The target is the PqqD family peptide modification chaperone from Actinomycetes.

Target sequence: MVGTSYPRGGDSMSKLHPMPDVHQVSTADGTVLLAADRGHFYGLNPAGSVIWTALCEGNTVDQVIRELGTRFDTPPDRIRGDVTDLVAQLCDRGLLAIG

Starting minibinder sequence: MENKKLIEFLKEFREEWKKISDENGGLASIFEGPGSLSEFFKILSDLPNDRISKKALEALEEAKKKFSSEAEIAVYVLGALLKAYEEIEEEEEQ

Predicted starting complex, target first:
Amino acid sequence: MVGTSYPRGGDSMSKLHPMPDVHQVSTADGTVLLAADRGHFYGLNPAGSVIWTALCEGNTVDQVIRELGTRFDTPPDRIRGDVTDLVAQLCDRGLLAIG
Amino acid sequence: MENKKLIEFLKEFREEWKKISDENGGLASIFEGPGSLSEFFKILSDLPNDRISKKALEALEEAKKKFSSEAEIAVYVLGALLKAYEEIEEEEEQ
């Protein structure tokens, strides 16, 4: 899974998990992530933090989209774009994996 | 502010956070931090006697009581320092 780009189609039902070397701390501005094996720090803004947390709790992309659409009274198409774009970036950087 | 490397690391991290929040209109976003884990630990290995460095030493001692892995210690300390830097910055902006 490391180094594999996140496939775009058919992935909303798949569960994702953080890579084992990823560590995090929450701050008022968002979340700090550390990919310890690569020695890289990352930051997530508040919206990214909410999505990351939900995925780490074991929700599928589809579950996250539905939950956030309801919680923030936002059209599902808008939420889907946000979630899928962030997931692709997290996978591309080796922070999340399908599995 | 005698520890320029530590301040610059923290400042760049906070500035990137502000930038992605301002530029993306609240859309979920990720940025890569300004330096590496090894660079962060090098900065922490030589802390002079100033305000932010004192906070770093306190955070390191606290983290070592809670965690044994370098990764867990590093992320705990960075989180604590980002908060401490914000407080110091606010005090100096009068």

All structures and changes in binding described here are computed predictions, and none has been checked by experiment.

## Trial 1: Ser36 and Leu37

Binder Ser36, in a loop, grazes target Gly39 and Phe41. Leu37, in helix 2, rests against both and target Leu34, sharing a backbone hydrogen bond with Gly39. What follows from mutating serine 36 to valine and leucine 37 to methionine?

Prediction: The modelled interaction gets weaker, so the starting design remains the baseline, the best design so far. Val36 meets Gly39 and Met37 keeps leucine's contacts, leaving no evident cause.

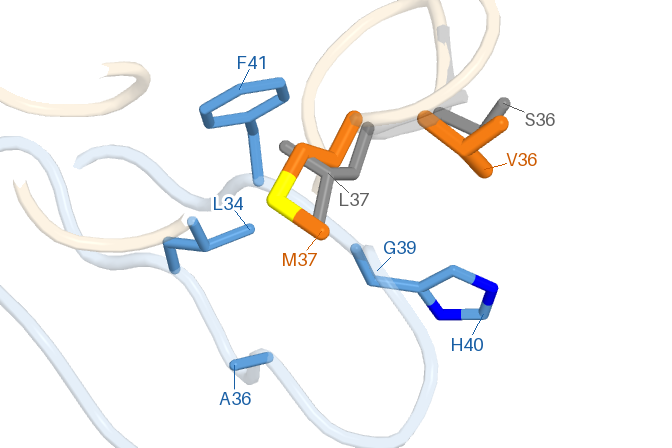
Serine 36 to valine and leucine 37 to methionine near target Leu34, Gly39 and Phe41, with old side chains gray, new ones orange and target residues blue. Throughout, dashed lines are the polar contacts of just the one model drawn; the text counts only contacts that most of the models share.

## Trial 2: Phe31

In the binder's first strand, Phe31 lies against target Gly43, and their backbones form a hydrogen bond. Does phenylalanine 31 to isoleucine matter?

Prediction: The mutation is predicted to be neutral and is not kept. Ile31 makes the same contacts, which suggests that the backbone pairing matters more here than the aromatic ring.

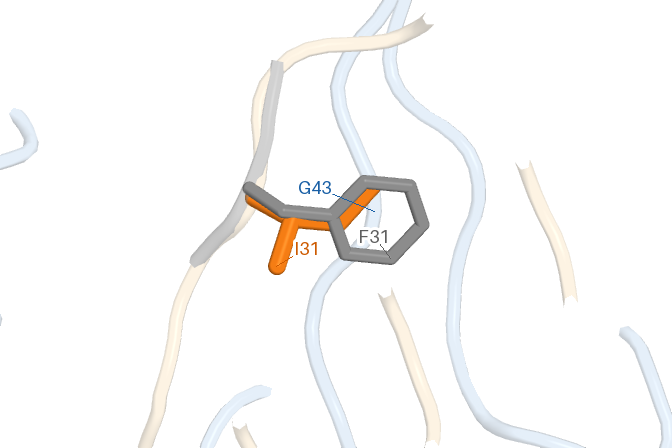
Phenylalanine 31 to isoleucine beside target Gly43.

## Trial 3: Leu27 and Ala71

Binder loop residue Leu27 touches target Asp82 and bonds through its backbone to target Asn45. Binder Ala71, in helix 4, meets target His23. How do leucine 27 to lysine and alanine 71 to threonine fare?

Prediction: The pair ranks lower and is dropped. Lys27 adds a salt bridge to target Asp85, while Thr71 hydrogen-bonds to His23 and reaches target Leu34 and Ala36. These gains may not repay the cost of taking polar groups out of water, though neither mutation is tested alone.

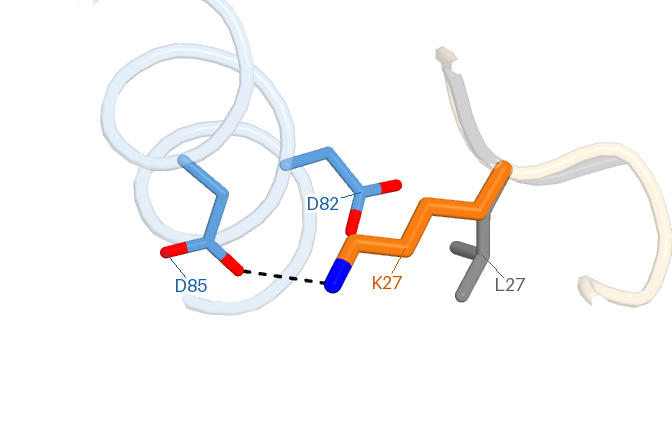
Leucine 27 to lysine near target Asp82 and Asp85.

## Trial 4: Glu72

Glu72, in binder helix 4, only brushes target His23. What does shortening it, glutamate 72 to aspartate, do?

Prediction: The design ranks about the same, and the baseline stands. Asp72 sits against His23 and hydrogen-bonds to it, perhaps merely replacing a similar bond to water.

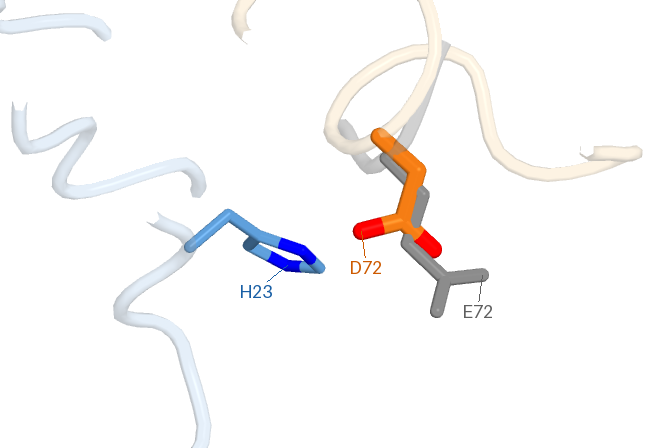
Glutamate 72 to aspartate beside target His23.

## Trial 5: Leu37 and Lys83

Binder Leu37 contacts target Leu34, Gly39 and Phe41, whereas Lys83, in binder helix 4, has no lasting partner on the target. What comes of leucine 37 to methionine with lysine 83 to aspartate?

Prediction: This variant is predicted to bind more tightly, and both mutations enter the baseline. Met37 preserves the earlier contacts. Asp83 touches target Thr27 and hydrogen-bonds to the backbone of target Ala28, while binder Arg14 loses its salt bridge to target Asp29. The new hold on this target loop is a plausible reason, but neither mutation's share is isolated.

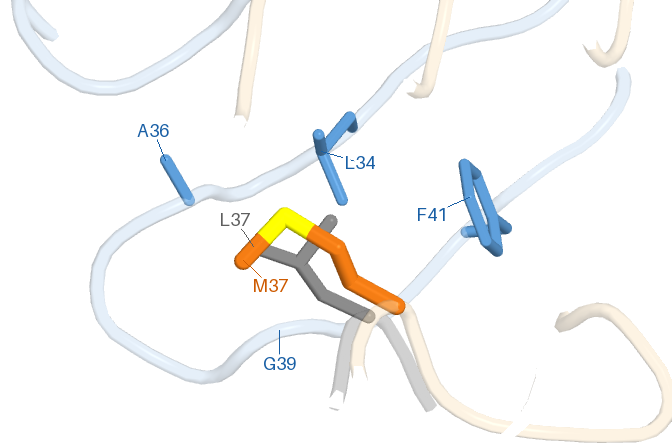
Leucine 37 to methionine near target Leu34, Ala36, Gly39 and Phe41.

## Trial 6: Gly35

Binder Gly35 lies in a loop, just within reach of target Phe41. How does glycine 35 to alanine compare with the new baseline?

Prediction: It is expected to hurt and is set aside. Ala35 still only grazes Phe41, and contacts along binder helix 1 shift. The loop may need a backbone shape that glycine adopts more easily.

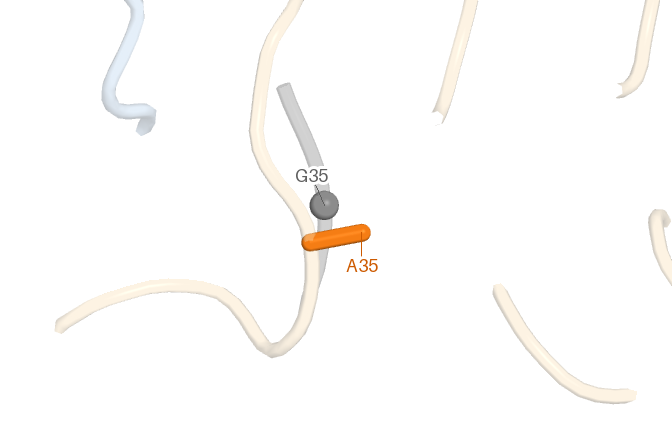
Glycine 35 to alanine, with no target residue close enough to draw.

## Trial 7: Trp17

Trp17, in binder helix 1, spreads across target Thr27, Asp29 through Val32, Leu44 and Asn45, and hydrogen-bonds to the Leu44 backbone. What is the effect of tryptophan 17 to asparagine?

Prediction: The modelled interaction gets stronger, and Asn17 joins the baseline. It hydrogen-bonds to the backbone of target Asp29 and touches Asn45. Binder Phe13 now reaches target Tyr42, and binder Phe31 reaches target Leu44. A small amide may suit these polar loops better than a bulky ring, letting its neighbors settle closer.

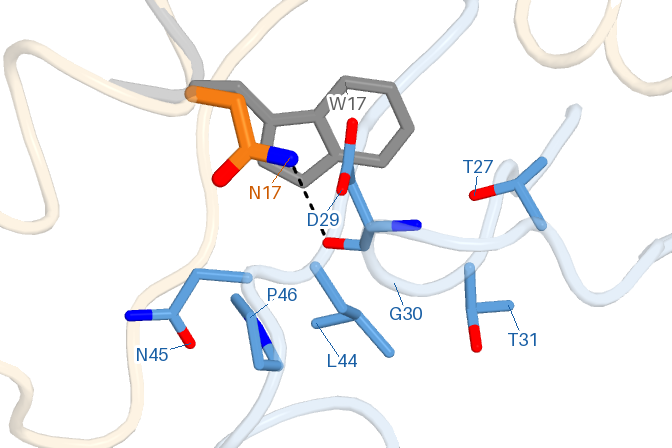
Tryptophan 17 to asparagine among target Thr27, Asp29, Leu44 and Asn45.

## Trial 8: Val75 and Leu78

In binder helix 4, Val75 nestles against target His23, Gln24, Val25, Val32 and Leu34, and its neighbor Leu78 meets target Val32 and Phe41. What about valine 75 to phenylalanine with leucine 78 to arginine?

Prediction: The variant ranks far lower and is discarded. It cannot be placed reliably on the target, so its contacts are unknown. Extra bulk, a charge in a hydrophobic patch, or both could be responsible.

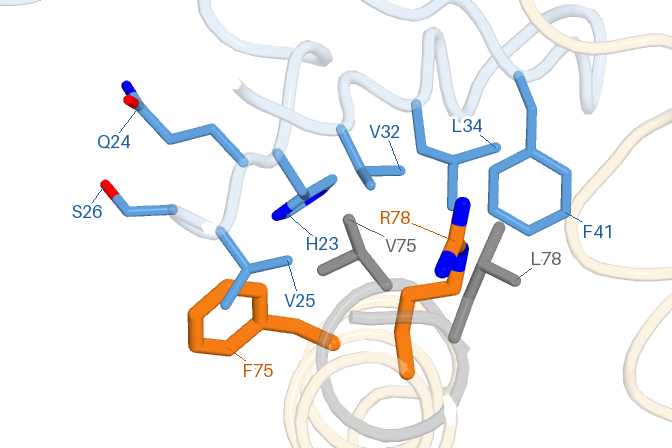
Valine 75 to phenylalanine and leucine 78 to arginine, laid onto the earlier pose near target Val25, Val32, Leu34 and Phe41.

## Trial 9: Phe40 and Gly79

Phe40, in binder helix 2, leans on target Phe41. Gly79, in binder helix 4, skims target Val25, Thr27 and Val32. Where do phenylalanine 40 to aspartate and glycine 79 to phenylalanine lead?

Prediction: Together they are predicted to be strongly deleterious, with no dependable binding arrangement, and neither is kept. Aspartate may put a charge where an aromatic contact was, and position 79 may lack room for a ring.

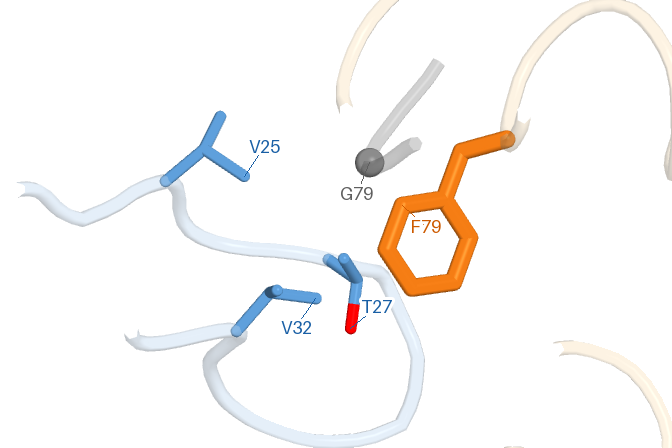
Glycine 79 to phenylalanine, laid onto the earlier pose near target Val25, Thr27 and Val32.

## Trial 10: Ala71

The binder's small Ala71 contacts target His23. Does alanine 71 to tyrosine change the ranking?

Prediction: It ranks much lower, so alanine stays. Tyr71 extends to target Leu34 and Ala36, but binder Asn17 loses its contacts with target Asp29 and Asn45. Accommodating the ring probably shifts the binder at the expense of other sites.

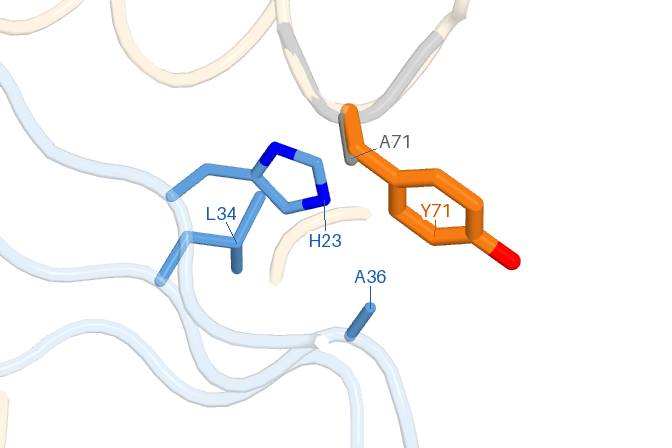
Alanine 71 to tyrosine beside target His23, Leu34 and Ala36.

## Trial 11: Leu78

Binder Leu78 sits against target Val32 and Phe41. What happens with leucine 78 to glycine?

Prediction: The variant is predicted to bind far more weakly and is rejected. No trustworthy complex emerges. Glycine removes a hydrophobic side chain and tends to destabilize helices, and either effect could explain the result.

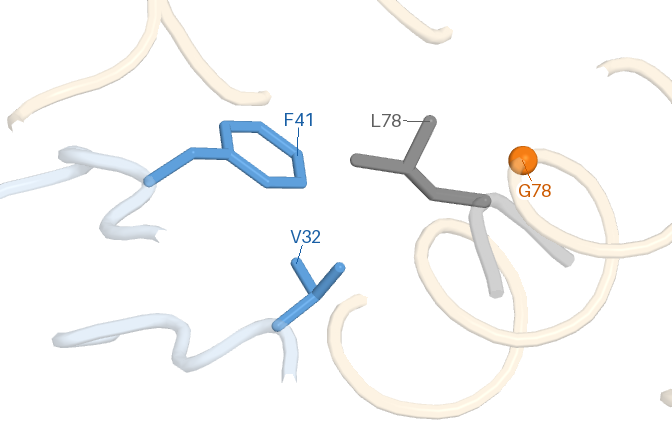
Leucine 78 to glycine near target Val32 and Phe41.

## Trial 12: Met37 and Ala71

Binder Met37 spans target Leu34, Gly39 and Phe41, while binder Ala71 touches target His23. How do methionine 37 to isoleucine and alanine 71 to leucine perform?

Prediction: The modelled interaction gets much weaker, leaving the baseline unchanged. Ile37 keeps its backbone bond to Gly39 but loses Leu34 and Phe41. Leu71 reaches target Leu34 and Ala36, and binder Asn17 loses its earlier contacts, as it does with Tyr71. Shorter reach at 37 and crowding at 71 are both possible causes.

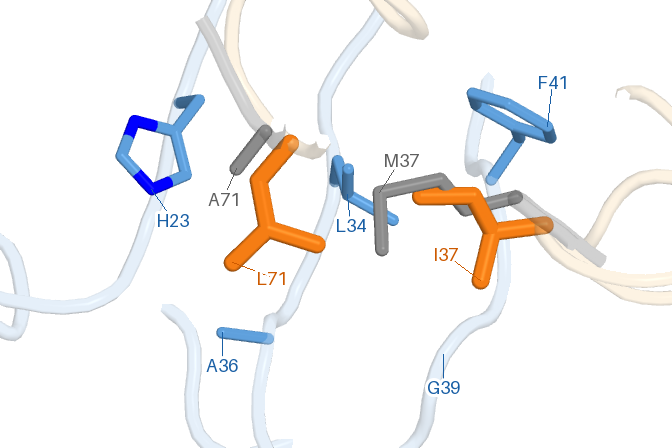
Methionine 37 to isoleucine and alanine 71 to leucine near target His23, Leu34, Gly39 and Phe41.

## Trial 13: Ser29

Binder loop residue Ser29 hydrogen-bonds through its backbone to target Asn45. What does serine 29 to asparagine bring?

Prediction: It is expected to hurt considerably and is dropped. The backbone bonds survive, but binder Phe31 loses target Leu44, binder Met37 loses target Phe41, and binder Glu86 nears the like-charged target Asp29. The larger side chain may nudge the whole interface out of position.

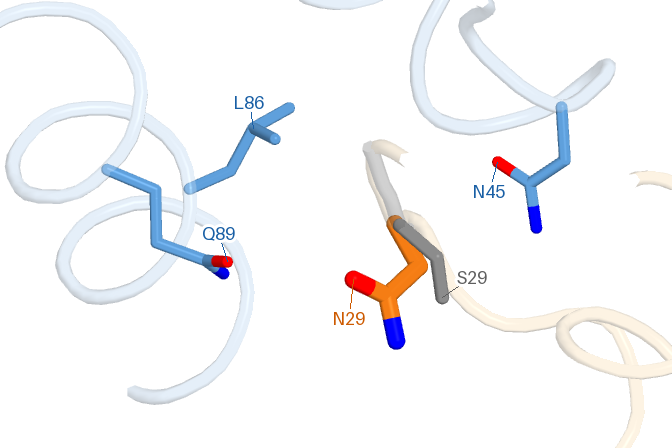
Serine 29 to asparagine near target Asn45, Leu86 and Gln89.

## Trial 14: Asn17

Binder Asn17 bonds to the backbone of target Asp29 and touches target Asn45. How does asparagine 17 to aspartate compare?

Prediction: Much weaker binding is predicted, so asparagine remains. Asp17 gives up both contacts and meets target Pro46 instead. Aspartate has a similar shape, but it lacks the amide's hydrogen-bond donor and may be repelled by Asp29.

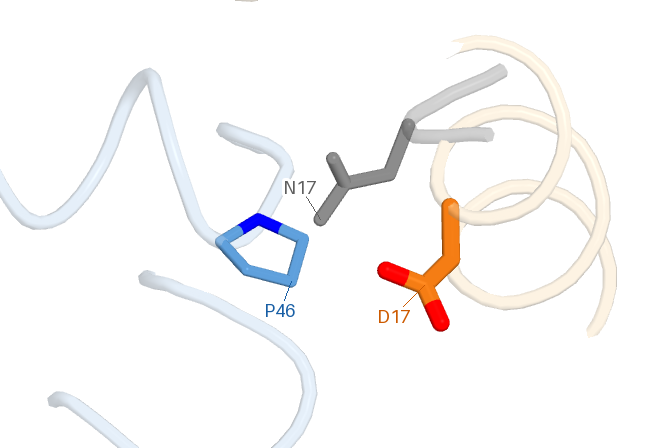
Asparagine 17 to aspartate near target Pro46, with the old binder laid onto the new pose.

## Trial 15: Phe13

Phe13, in binder helix 1, covers target Val32, Tyr42 and Gly43. What results from phenylalanine 13 to methionine?

Prediction: The mutation is predicted to be highly deleterious and is not adopted. Met13 retains only Val32, and binder Phe31, Met37 and Leu78 also lose contacts. The broad, rigid ring seems to support this hydrophobic cluster better than a flexible chain.

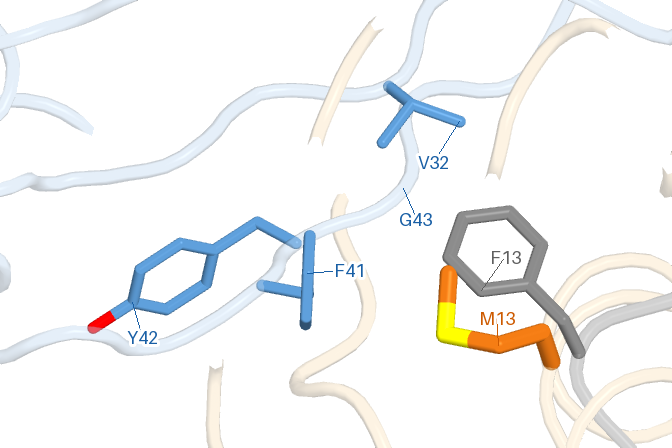
Phenylalanine 13 to methionine near target Val32, Phe41, Tyr42 and Gly43.

## Trial 16: Glu32

Glu32, in the binder's first strand, lies along target Tyr42. What does reversing its charge, glutamate 32 to arginine, do?

Prediction: The design ranks lower, and glutamate stays. Arg32 keeps Tyr42 and adds a hydrogen bond to target His40. Its positive charge may be unwelcome near target Arg93, which forms a salt bridge with Glu32 in the starting design.

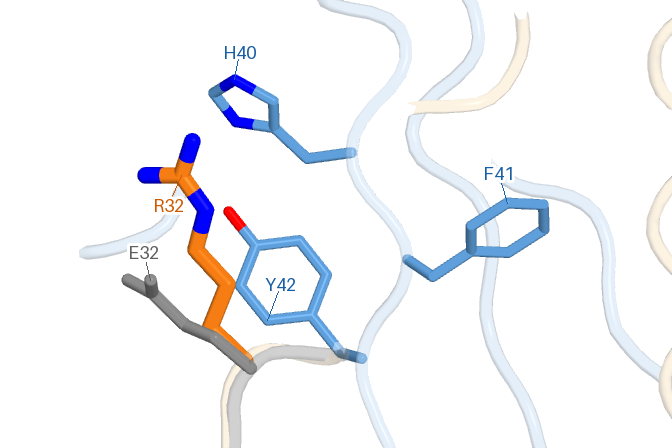
Glutamate 32 to arginine beside target His40, Phe41 and Tyr42.

## Trial 17: Ala28

Binder loop residue Ala28 tucks against target Ala47 and Leu86, its backbone bonding to target Asp82. How does alanine 28 to tyrosine fare?

Prediction: The modelled interaction gets far weaker, and the baseline holds. Tyr28 touches Asp82 and Leu86 but loses Ala47 and the hydrogen bond. The space between these target helices is probably too small for the ring.

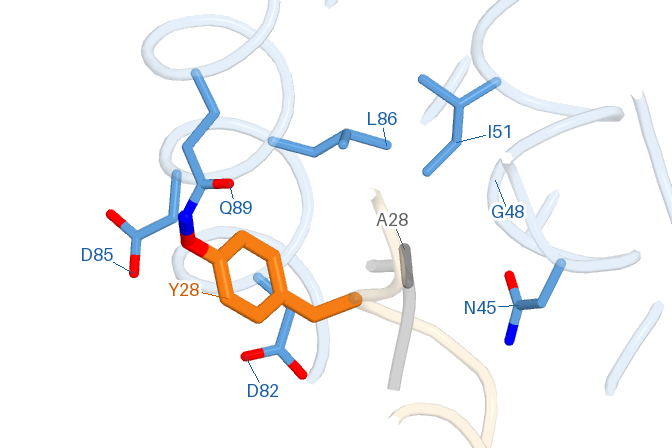
Alanine 28 to tyrosine near target Asn45, Ile51, Asp82 and Leu86.

## Trial 18: Ser29 and Ala71

Binder Ser29 pairs through its backbone with target Asn45, and binder Ala71 rests on target His23. What follows from serine 29 to phenylalanine with alanine 71 to aspartate?

Prediction: The pair is expected to hurt greatly and is discarded. The binder's placement is too uncertain to assign contacts. Either mutation could contribute, since every other variant enlarging one of these positions also ranks lower.

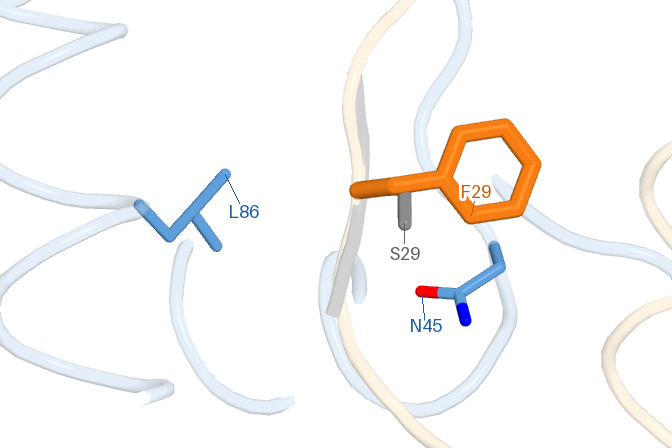
Serine 29 to phenylalanine near target Asn45 and Leu86.

## What the target wants

The best design carries leucine 37 to methionine, lysine 83 to aspartate and tryptophan 17 to asparagine. It ranks far higher than the start, and its interface is predicted with confidence.

Final sequence: MENKKLIEFLKEFREENKKISDENGGLASIFEGPGSMSEFFKILSDLPNDRISKKALEALEEAKKKFSSEAEIAVYVLGALLDAYEEIEEEEEQ

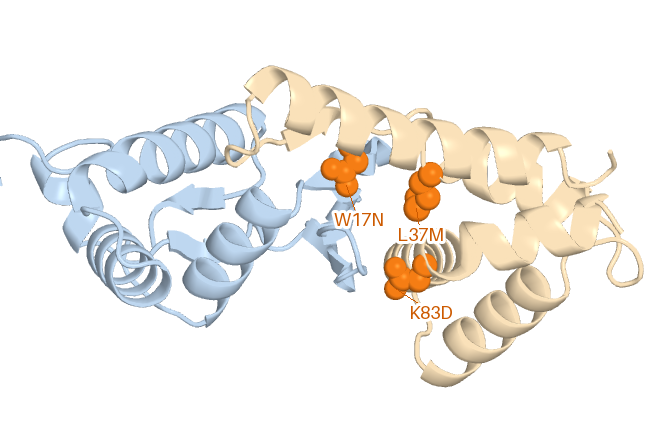
The final complex, with the target pale blue, the binder pale orange and side chains that differ from the start as orange spheres.

The predictions favor a binder whose backbone at Ser29, Phe31 and Gly33 pairs with target Asn45, Gly43 and Phe41. Around that pairing, the target surface formed by Val32, Leu34, Phe41 and Tyr42 takes hydrophobic side chains: an aromatic ring at binder position 13, methionine or leucine at 37, and leucine at 78, supported by Ile30, Phe40 and Val75. Facing the target loop from Thr27 to Asp29, they favor a small neutral amide at 17, and aspartate at 83, although the latter is tested only alongside Met37.

They also favor keeping binder positions 28, 29, 35 and 71 small, and possibly 79. They argue against aspartate at 17, arginine at 32, and adding bulk simply to gain contacts, since a local gain often comes with losses elsewhere in the modelled interface.